Designing a small helical binder for a putative pre-16S rRNA nuclease

A protein surface rich in arginine poses an awkward chemical problem. Its long, charged side chains are flexible and comfortable in water, so a binder must replace whatever hydration it takes away while still finding something nonpolar to pack against. The site considered here, on a putative pre-16S rRNA nuclease from Armatimonas, mixes arginines with acidic and aromatic residues across loops and helices.

The target sequence was: MRLLGVDLGTKRIGIAVTDELGFGAYPRTTLARARSRAEDIAAILAWAEREAAEAIVIGLPLSFQGTKNDWTLHCERFAAALGESTALPIILQDEFLSSQEAQADLIAAGVSRKRRDAVIDQAAAVRILESYLKSQ

The starting binder, 79 residues long, was: SFTARYDALLAKIEELKKESGEKAEEMKKELGEEAAELLKDMLENGASDALIIDTYYAANDNADVPEELQALFDAYFDQ

In silico complex, binder last:
Amino acid sequence: MRLLGVDLGTKRIGIAVTDELGFGAYPRTTLARARSRAEDIAAILAWAEREAAEAIVIGLPLSFQGTKNDWTLHCERFAAALGESTALPIILQDEFLSSQEAQADLIAAGVSRKRRDAVIDQAAAVRILESYLKSQ
Amino acid sequence: SFTARYDALLAKIEELKKESGEKAEEMKKELGEEAAELLKDMLENGASDALIIDTYYAANDNADVPEELQALFDAYFDQ
């Protein structure tokens, strides 16, 4: 089953996909957050159609203890609005230790801030999909 | 609290959705001004990124957002 993975950030949205059989996850792109939620949703749905995704997996950032914060609520609100705009299933996947490890590795490798941000967002979306696949 | 004011804004947006014509246009203007005041307070007092973004999206999708507020939010995004 082909899945679209979404890492919803403050300024950017990371996009990843699985293969058709759901064995692996692969980065695709990084979207700039639009000034409206409807535009963000339209961009995500356009990528879901392009990749022939059968479901969308959005990372749900939780504290290490599994508690919700304001960003968790933001992601839940976004996922609800996305679900109203598509017939595709919307899956919230718990996300721990989101971007910090990838950031440190890329700084050590000398990657520019702009490139690091894009790579980190896409890598986070891949990790969201990998975590979902493991939980099945 | 900012969360309570955000929830109150959402409730007014739901009431706006039940209206049409001139009354809806008046409500869009009033909601835009209310959201602008809330966002300015949030930005000045360090509200969470989540509340700032959600408040701006709610206003921008449903109301008439003043140009001054759009500029402030754009500056927030560029940081």

All structures and binding effects described here are computed estimates that would need to be confirmed by experiment.

At the start, the binder's helix 3 supplied much of the interface. Its A50 and I53 lay against target W71, D54 met target H74 and R77, and Y57 hydrogen-bonded to target R33 and D40. Helix 4 faced target R35. Each round made substitutions in the best design so far and was judged against it.

In round 1, the predicted effect of D78→N, in binder helix 4, was neutral. The aspartate had only grazed target K11, and the asparagine made no lasting contact. A charge so peripheral probably contributed little, and the starting design was retained.

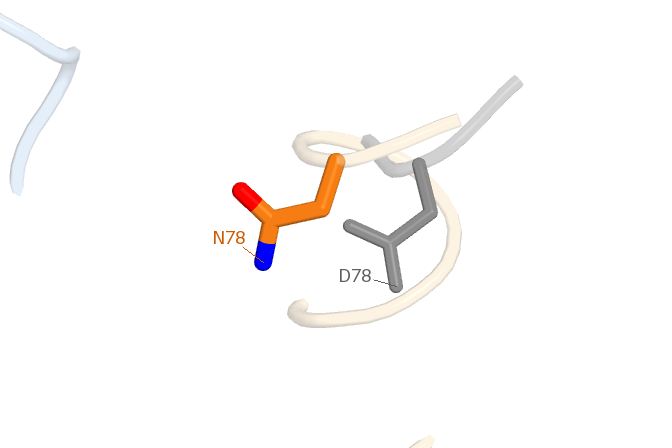
D78→N, with no target residue near enough to draw; close-ups show the old side chain in gray, the new in orange and target residues in blue. Only one of the repeated predictions is pictured each time, with dashes for its possible hydrogen bonds; the text follows the consensus of the predictions, so the two can differ.

In round 2, predicted binding after D49→S/A50→L, at the beginning of helix 3, was far weaker. Binder D49 had rested on target T10, and A50 on target D70 and W71, but the variant could not be placed reliably on the target. Lost charge or crowding by leucine could be responsible, and the pair could not distinguish these. Both were discarded.

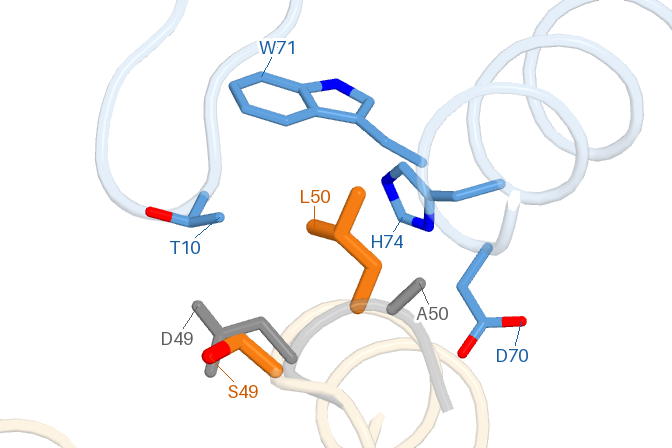
D49→S/A50→L with target T10, D70, W71 and H74.

What I53→L in helix 3 did in round 3, basically, was leave predicted binding as it was. Leucine preserved the packing on target W71 and H74 and exchanged target T10 for R33, while binder E67 and Q70 picked up target R35. These changes may have balanced out, and the starting design stayed.

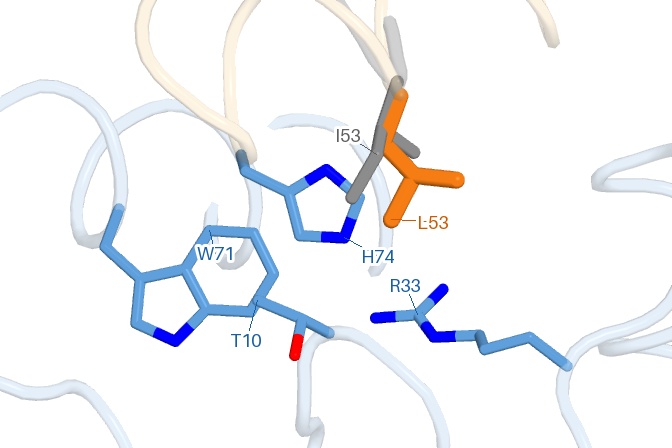
I53→L with target T10, R33, W71 and H74.

In round 4, the effect of N60→G in helix 3 on modelled binding was positive. Both residues merely brushed target R35 and S36, so the explanation seemed to lie nearby. Binder Y57 gained packing on target D40 and F78, and binder D61 gained a hydrogen bond to the backbone of target R37. In exchange, Y57 left target A34 and R35, and binder Q79 lost its bond to target K11. Removing a side chain may have let the helix settle differently. This became the best design so far.

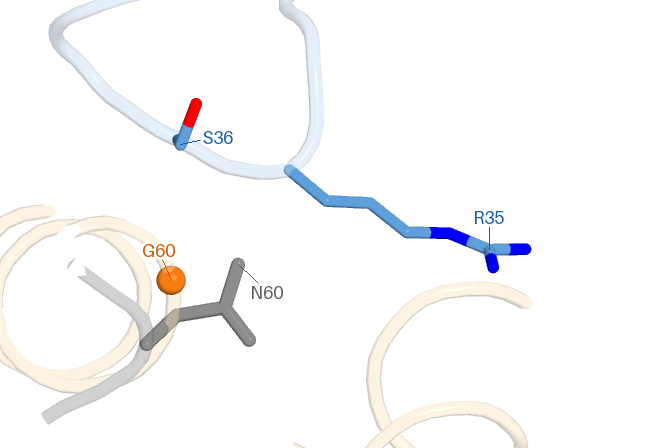
N60→G with target R35 and S36.

In round 5, binding after Y57→L/Y76→D, in helices 3 and 4, was predicted to be much weaker. Binder Y57 had hydrogen-bonded to target R33 and D40 while packing among S36, R37, D40, H74 and F78, and binder Y76 had made a backbone hydrogen bond with target K11. No credible complex remained. Leucine lacks both ring and hydroxyl, but the loss could not be assigned to either substitution, and neither was kept.

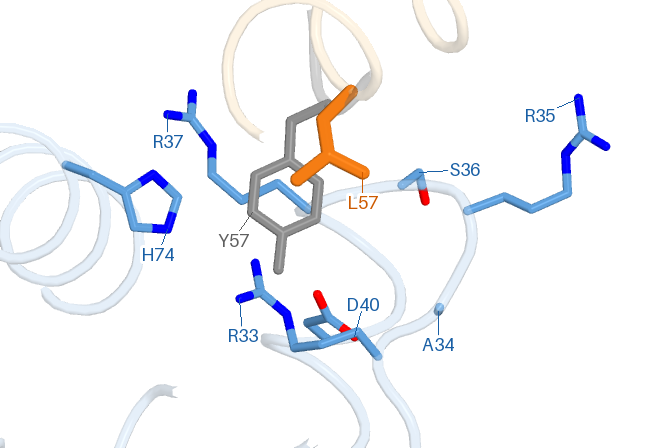
Y57→L with target R33, R35, S36, R37, D40 and H74.

In round 6, D49→L sharply reduced predicted binding and was dropped. The aspartate's packing on target T10 gave way to an uncertain placement of the whole binder, a larger effect than that contact explained. An aspartate in the first turn of a helix can stabilize it, and its charge suits a basic target, so either role might have mattered.

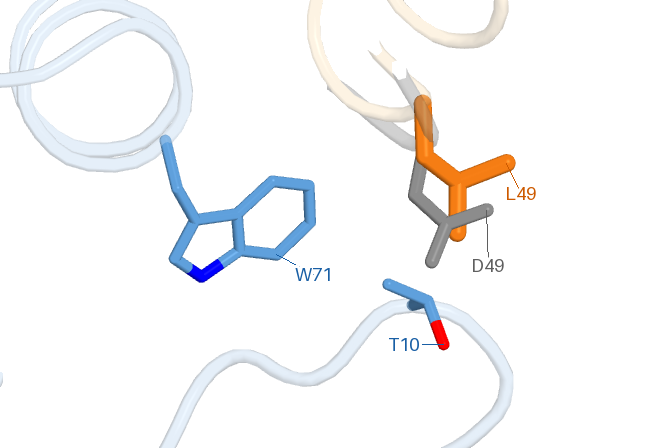
D49→L with target T10 and W71.

In round 7, the computed effect of I53→L, now alongside G60, was negative. Isoleucine had touched target T10, R33, W71 and H74, and leucine missed T10. Binder D61, F73 and F77 also lost packing on target R37, R35 and R33, respectively. A substitution that had been neutral earlier apparently fitted this arrangement less well, so I53 stayed.

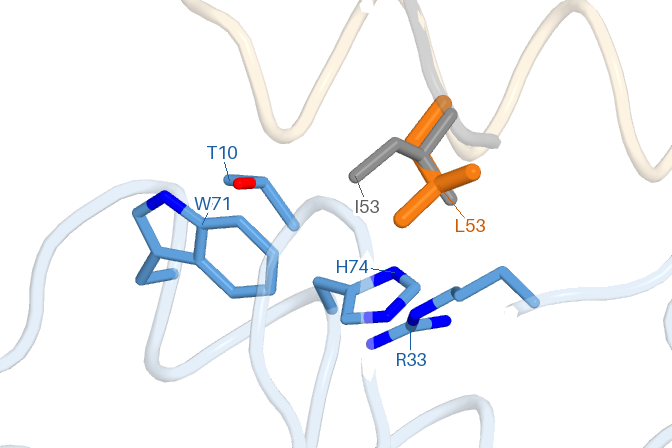
I53→L in the G60 design, with target T10, R33, W71 and H74.

In round 8, modelled binding after L51→A/Y57→F, both in helix 3, was far weaker, and the pair was set aside. Binder L51 had hardly reached target D70, whereas Y57 was deeply engaged, and the variant found no dependable binding position. Phenylalanine lacks the hydroxyl for bonding to target R33 and D40, a plausible cause, though shortening L51 might also have disturbed the binder's fold.

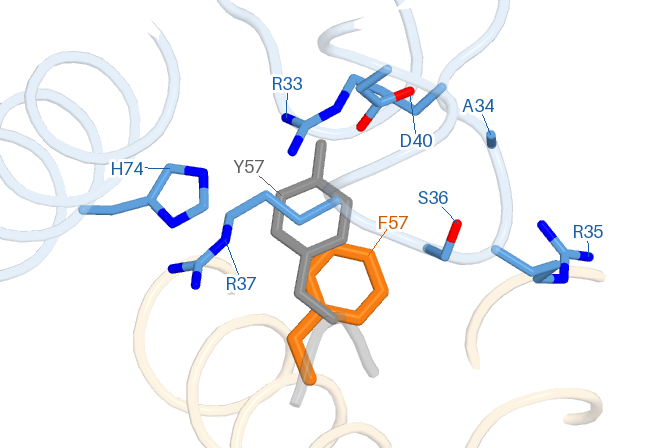
Y57→F with target R33, R35, S36, R37, D40 and H74.

What D61→E in helix 3 did in round 9 was greatly reduce predicted binding. Aspartate had hydrogen-bonded to the backbone of target R37 and A38, packed on R37 and formed a salt bridge with it. Glutamate kept the bridge and the R37 backbone bond but lost the A38 bond and the packing, while binder Y57 slipped off target D40. The same charge on a longer side chain seemed to be no substitute, and D61 was retained.

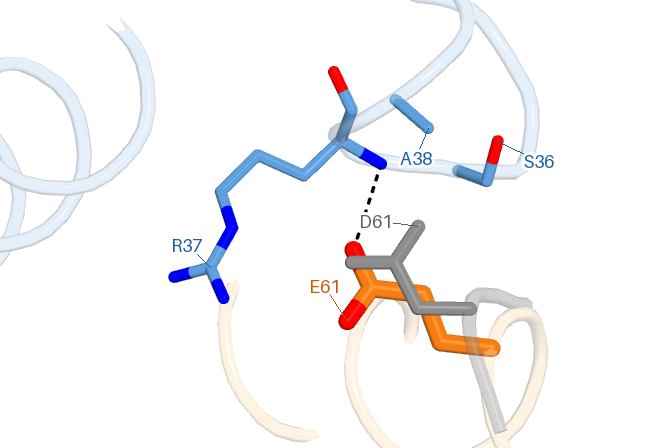
D61→E with target S36, R37 and A38.

In round 10, the predicted effect of D49→V on binding was strongly negative. Where aspartate had sat against target T10, valine left the complex without a well-defined arrangement. Valine is smaller than leucine, so excess bulk was an unlikely common cause, and the missing carboxylate fitted every variant tried here. It was not adopted.

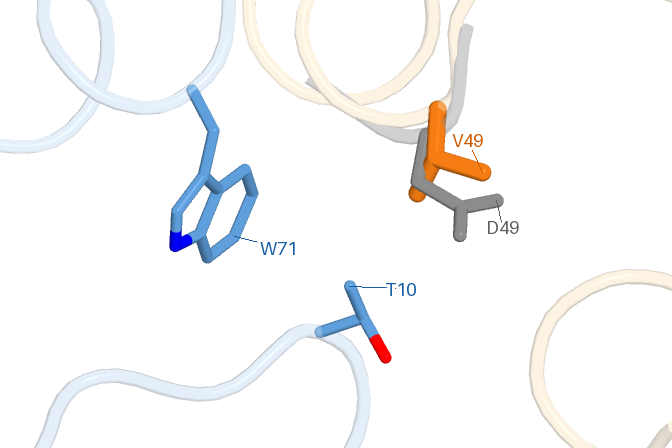
D49→V with target T10 and W71.

In round 11, computed binding after D54→P/F73→A, in helices 3 and 4, was much weaker. Binder D54 had hydrogen-bonded to target H74 and paired with target R77, while binder F73 had lain against target R35. No reliable complex emerged. Proline removes the charge and tends to break a helix, although the loss of the phenyl ring could have contributed too. Neither substitution went forward.

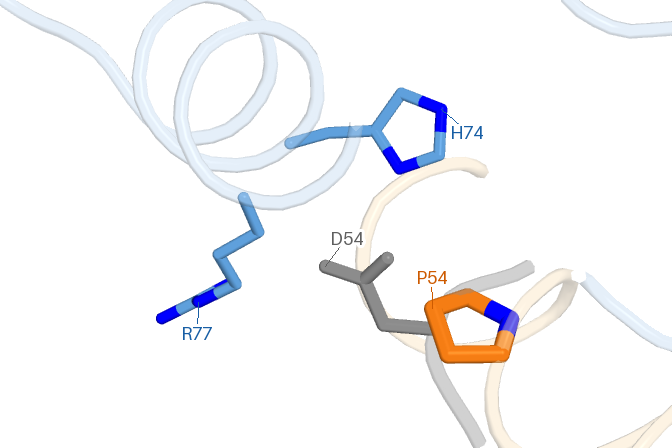
D54→P, with the variant laid onto the earlier design's pose, beside target H74 and R77.

In round 12, Y57→L on its own cut predicted binding severely and was discarded. With tyrosine's bonds to target R33 and D40 and its ring packing removed, the binder again had no convincing placement. This substitution was therefore sufficient for a loss like that of round 5, suggesting that hydrophobicity alone could not serve here.

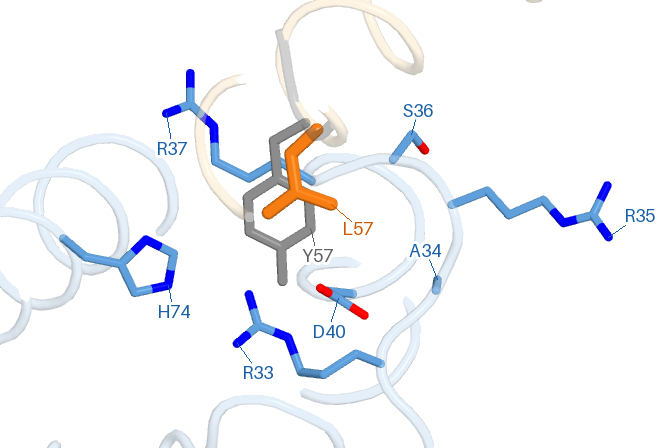
Y57→L alone, with target R33, R35, S36, R37, D40 and H74.

In round 13, the effect of D61→S on modelled binding was heavily negative. Serine maintained none of aspartate's contacts with target R37 and A38. Binder Y57 also moved away from target D40, H74 and F78 toward A34 and R35, resembling its position before round 4. This suggested that D61 helped keep the tyrosine seated, and the aspartate stayed.

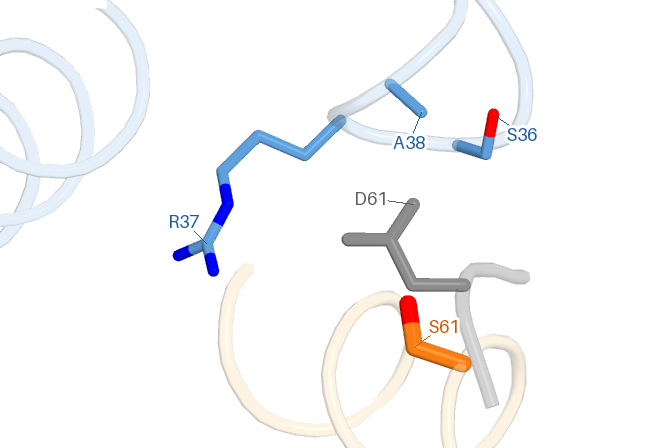
D61→S with target S36, R37 and A38.

In round 14, predicted binding after D61→I was far weaker. Isoleucine, whose side chain cannot accept hydrogen bonds, only skimmed target R37, and binder Y57 lost target D40 and F78. New contacts from binder F77 and D78 to target R35, and from Q79 to target K11, evidently did not compensate, so it was dropped. With glutamate and serine, this pointed to a need for both aspartate's charge and its reach.

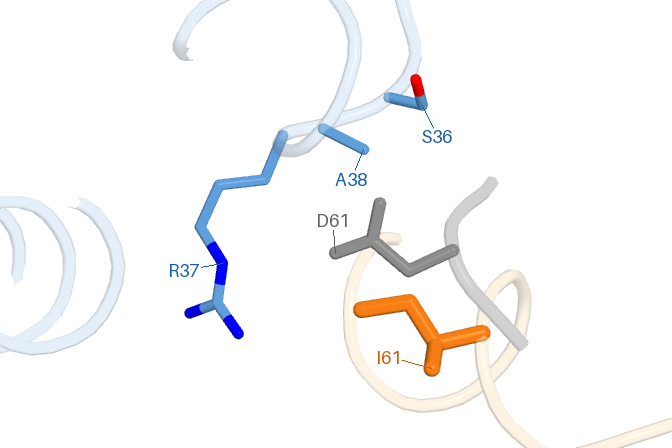
D61→I with target S36, R37 and A38.

What Y57→W did in round 15 was lower predicted binding greatly. Tryptophan still packed on target S36, R37, H74 and F78 and bonded to the backbone of target R35, but the hydrogen bonds to target R33 and D40 vanished. Binder D61 also loosened its hold on target R37, despite gains elsewhere. Every replacement for Y57 had lacked its hydroxyl, which made that group the likeliest shared explanation. Tyrosine was kept.

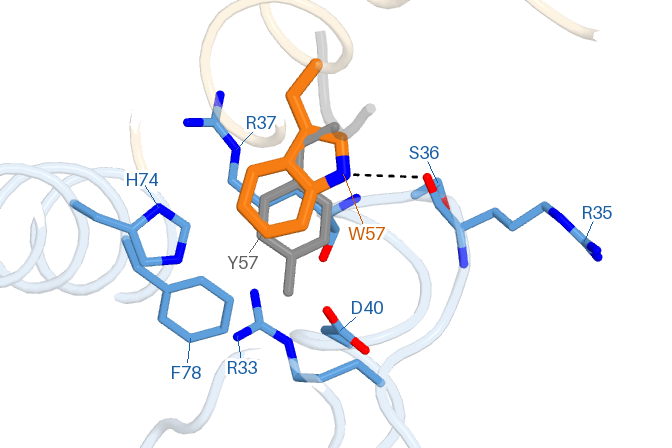
Y57→W with target R33, R35, S36, R37, D40, H74 and F78.

In round 16, the computed effect of I53→L/F73→E, in helices 3 and 4, was negative. Leucine again lost target T10, while glutamate preserved phenylalanine's packing on target R35 and added a salt bridge. Since I53→L alone had also set this design back, the glutamate was not necessarily harmful, but its attractive charge pair brought no rescue. Both were left behind.

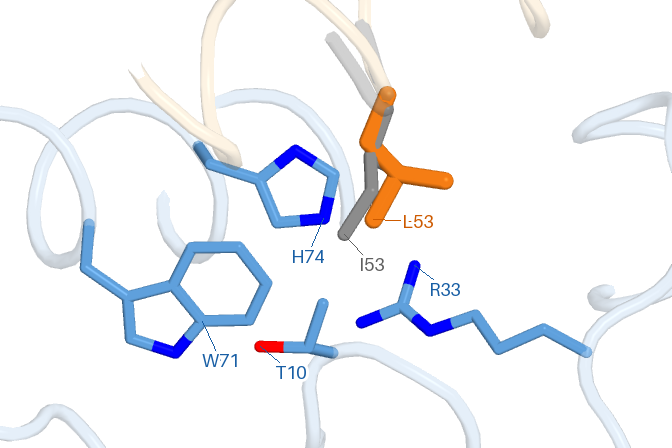
I53→L with target T10, R33, W71 and H74.

In round 17, binding after L51→F/I53→A was predicted to be much weaker. Phenylalanine gave up leucine's faint contact with target D70. Alanine still touched target W71 and H74 but no longer reached T10 or R33, and binder S48 lost its hydrogen bond to target D70. An underfilled patch was a reasonable explanation, though the two effects could not be separated. The pair was discarded.

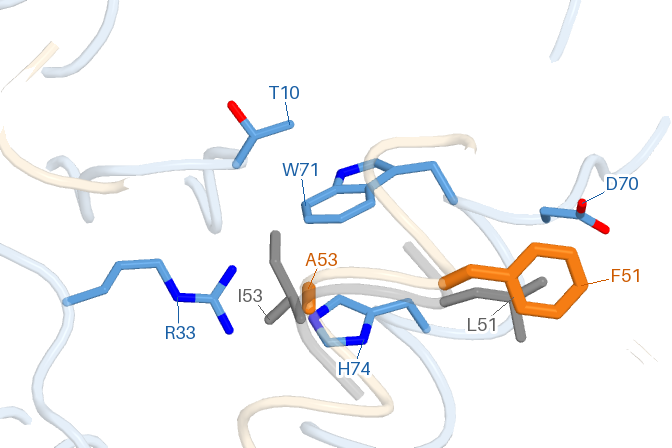
L51→F/I53→A with target T10, R33, D70, W71 and H74.

In round 18, Y56→Q in helix 3 boosted predicted binding. Tyrosine had made only glancing contact with target R35, whereas glutamine packed against it and hydrogen-bonded to its backbone. Binder E67 gained a salt bridge to the same arginine as binder F73 let go of it. A flexible amide probably suited this exposed loop better than a rigid ring. This became the best design so far.

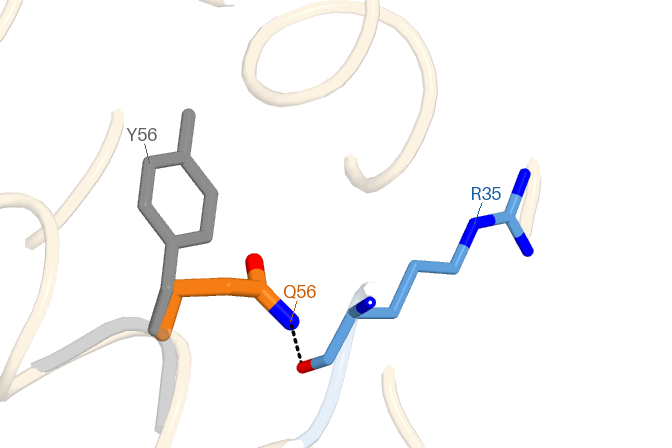
Y56→Q with target R35.

In round 19, the effect of A63→F/A71→Q, in the loop after helix 3 and in helix 4, was positive for predicted binding, and both were kept. Neither binder position touched the target consistently before or afterward, so the contacts did not explain the gain. An influence on the binder's own structure was possible, but neither substitution could be credited alone.

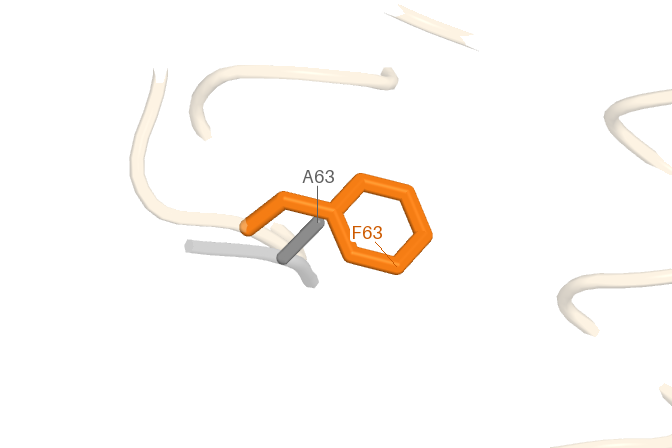
A63→F, with no target residue close enough to be drawn.

The best design overall carried Y56→Q/N60→G/A63→F/A71→Q. Its predicted binding was far stronger than that of the starting design, and its interface was modelled with confidence.

Its sequence was: SFTARYDALLAKIEELKKESGEKAEEMKKELGEEAAELLKDMLENGASDALIIDTQYAAGDNFDVPEELQQLFDAYFDQ

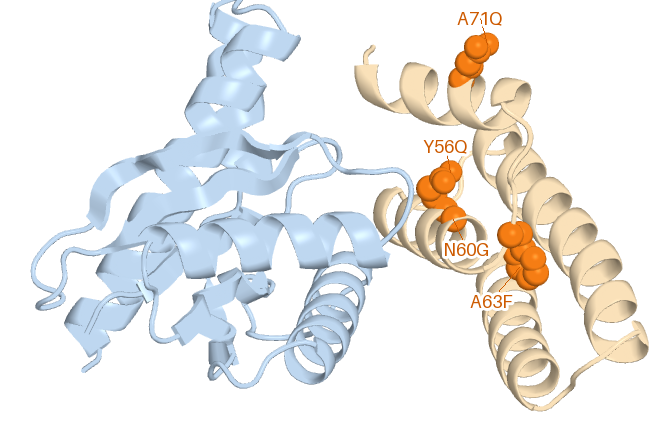
The whole final complex, with the target in pale blue, the binder in pale orange and side chains that differ from the start as orange spheres.

For this target, the predictions favor a binder helix with precisely placed polar groups. Tyrosine at binder position 57 can bond to target R33 and D40 while packing on R37, H74 and F78, and aspartate at 61 can engage the backbone of target R37 and A38. Beside them, the models prefer glycine at 60 and glutamine at 56, which reaches the backbone of target R35. Farther along, they favor aspartate at 49 by target T10 and isoleucine at 53 against target T10, W71 and H74.

Binder A50, facing target D70 and W71, and binder D54, facing target H74 and R77, appear worth keeping, though each was changed only in a pair. Binder S48 bonds to target D70, and binder E67 and D74 offer negative charge to target R35, but these were never varied. The predictions argue against replacing Y57 even with a larger aromatic, lengthening or neutralizing D61, putting a hydrophobic residue at 49, or reshaping I53. They also caution against assuming that an added salt bridge will make up for a poorer fit.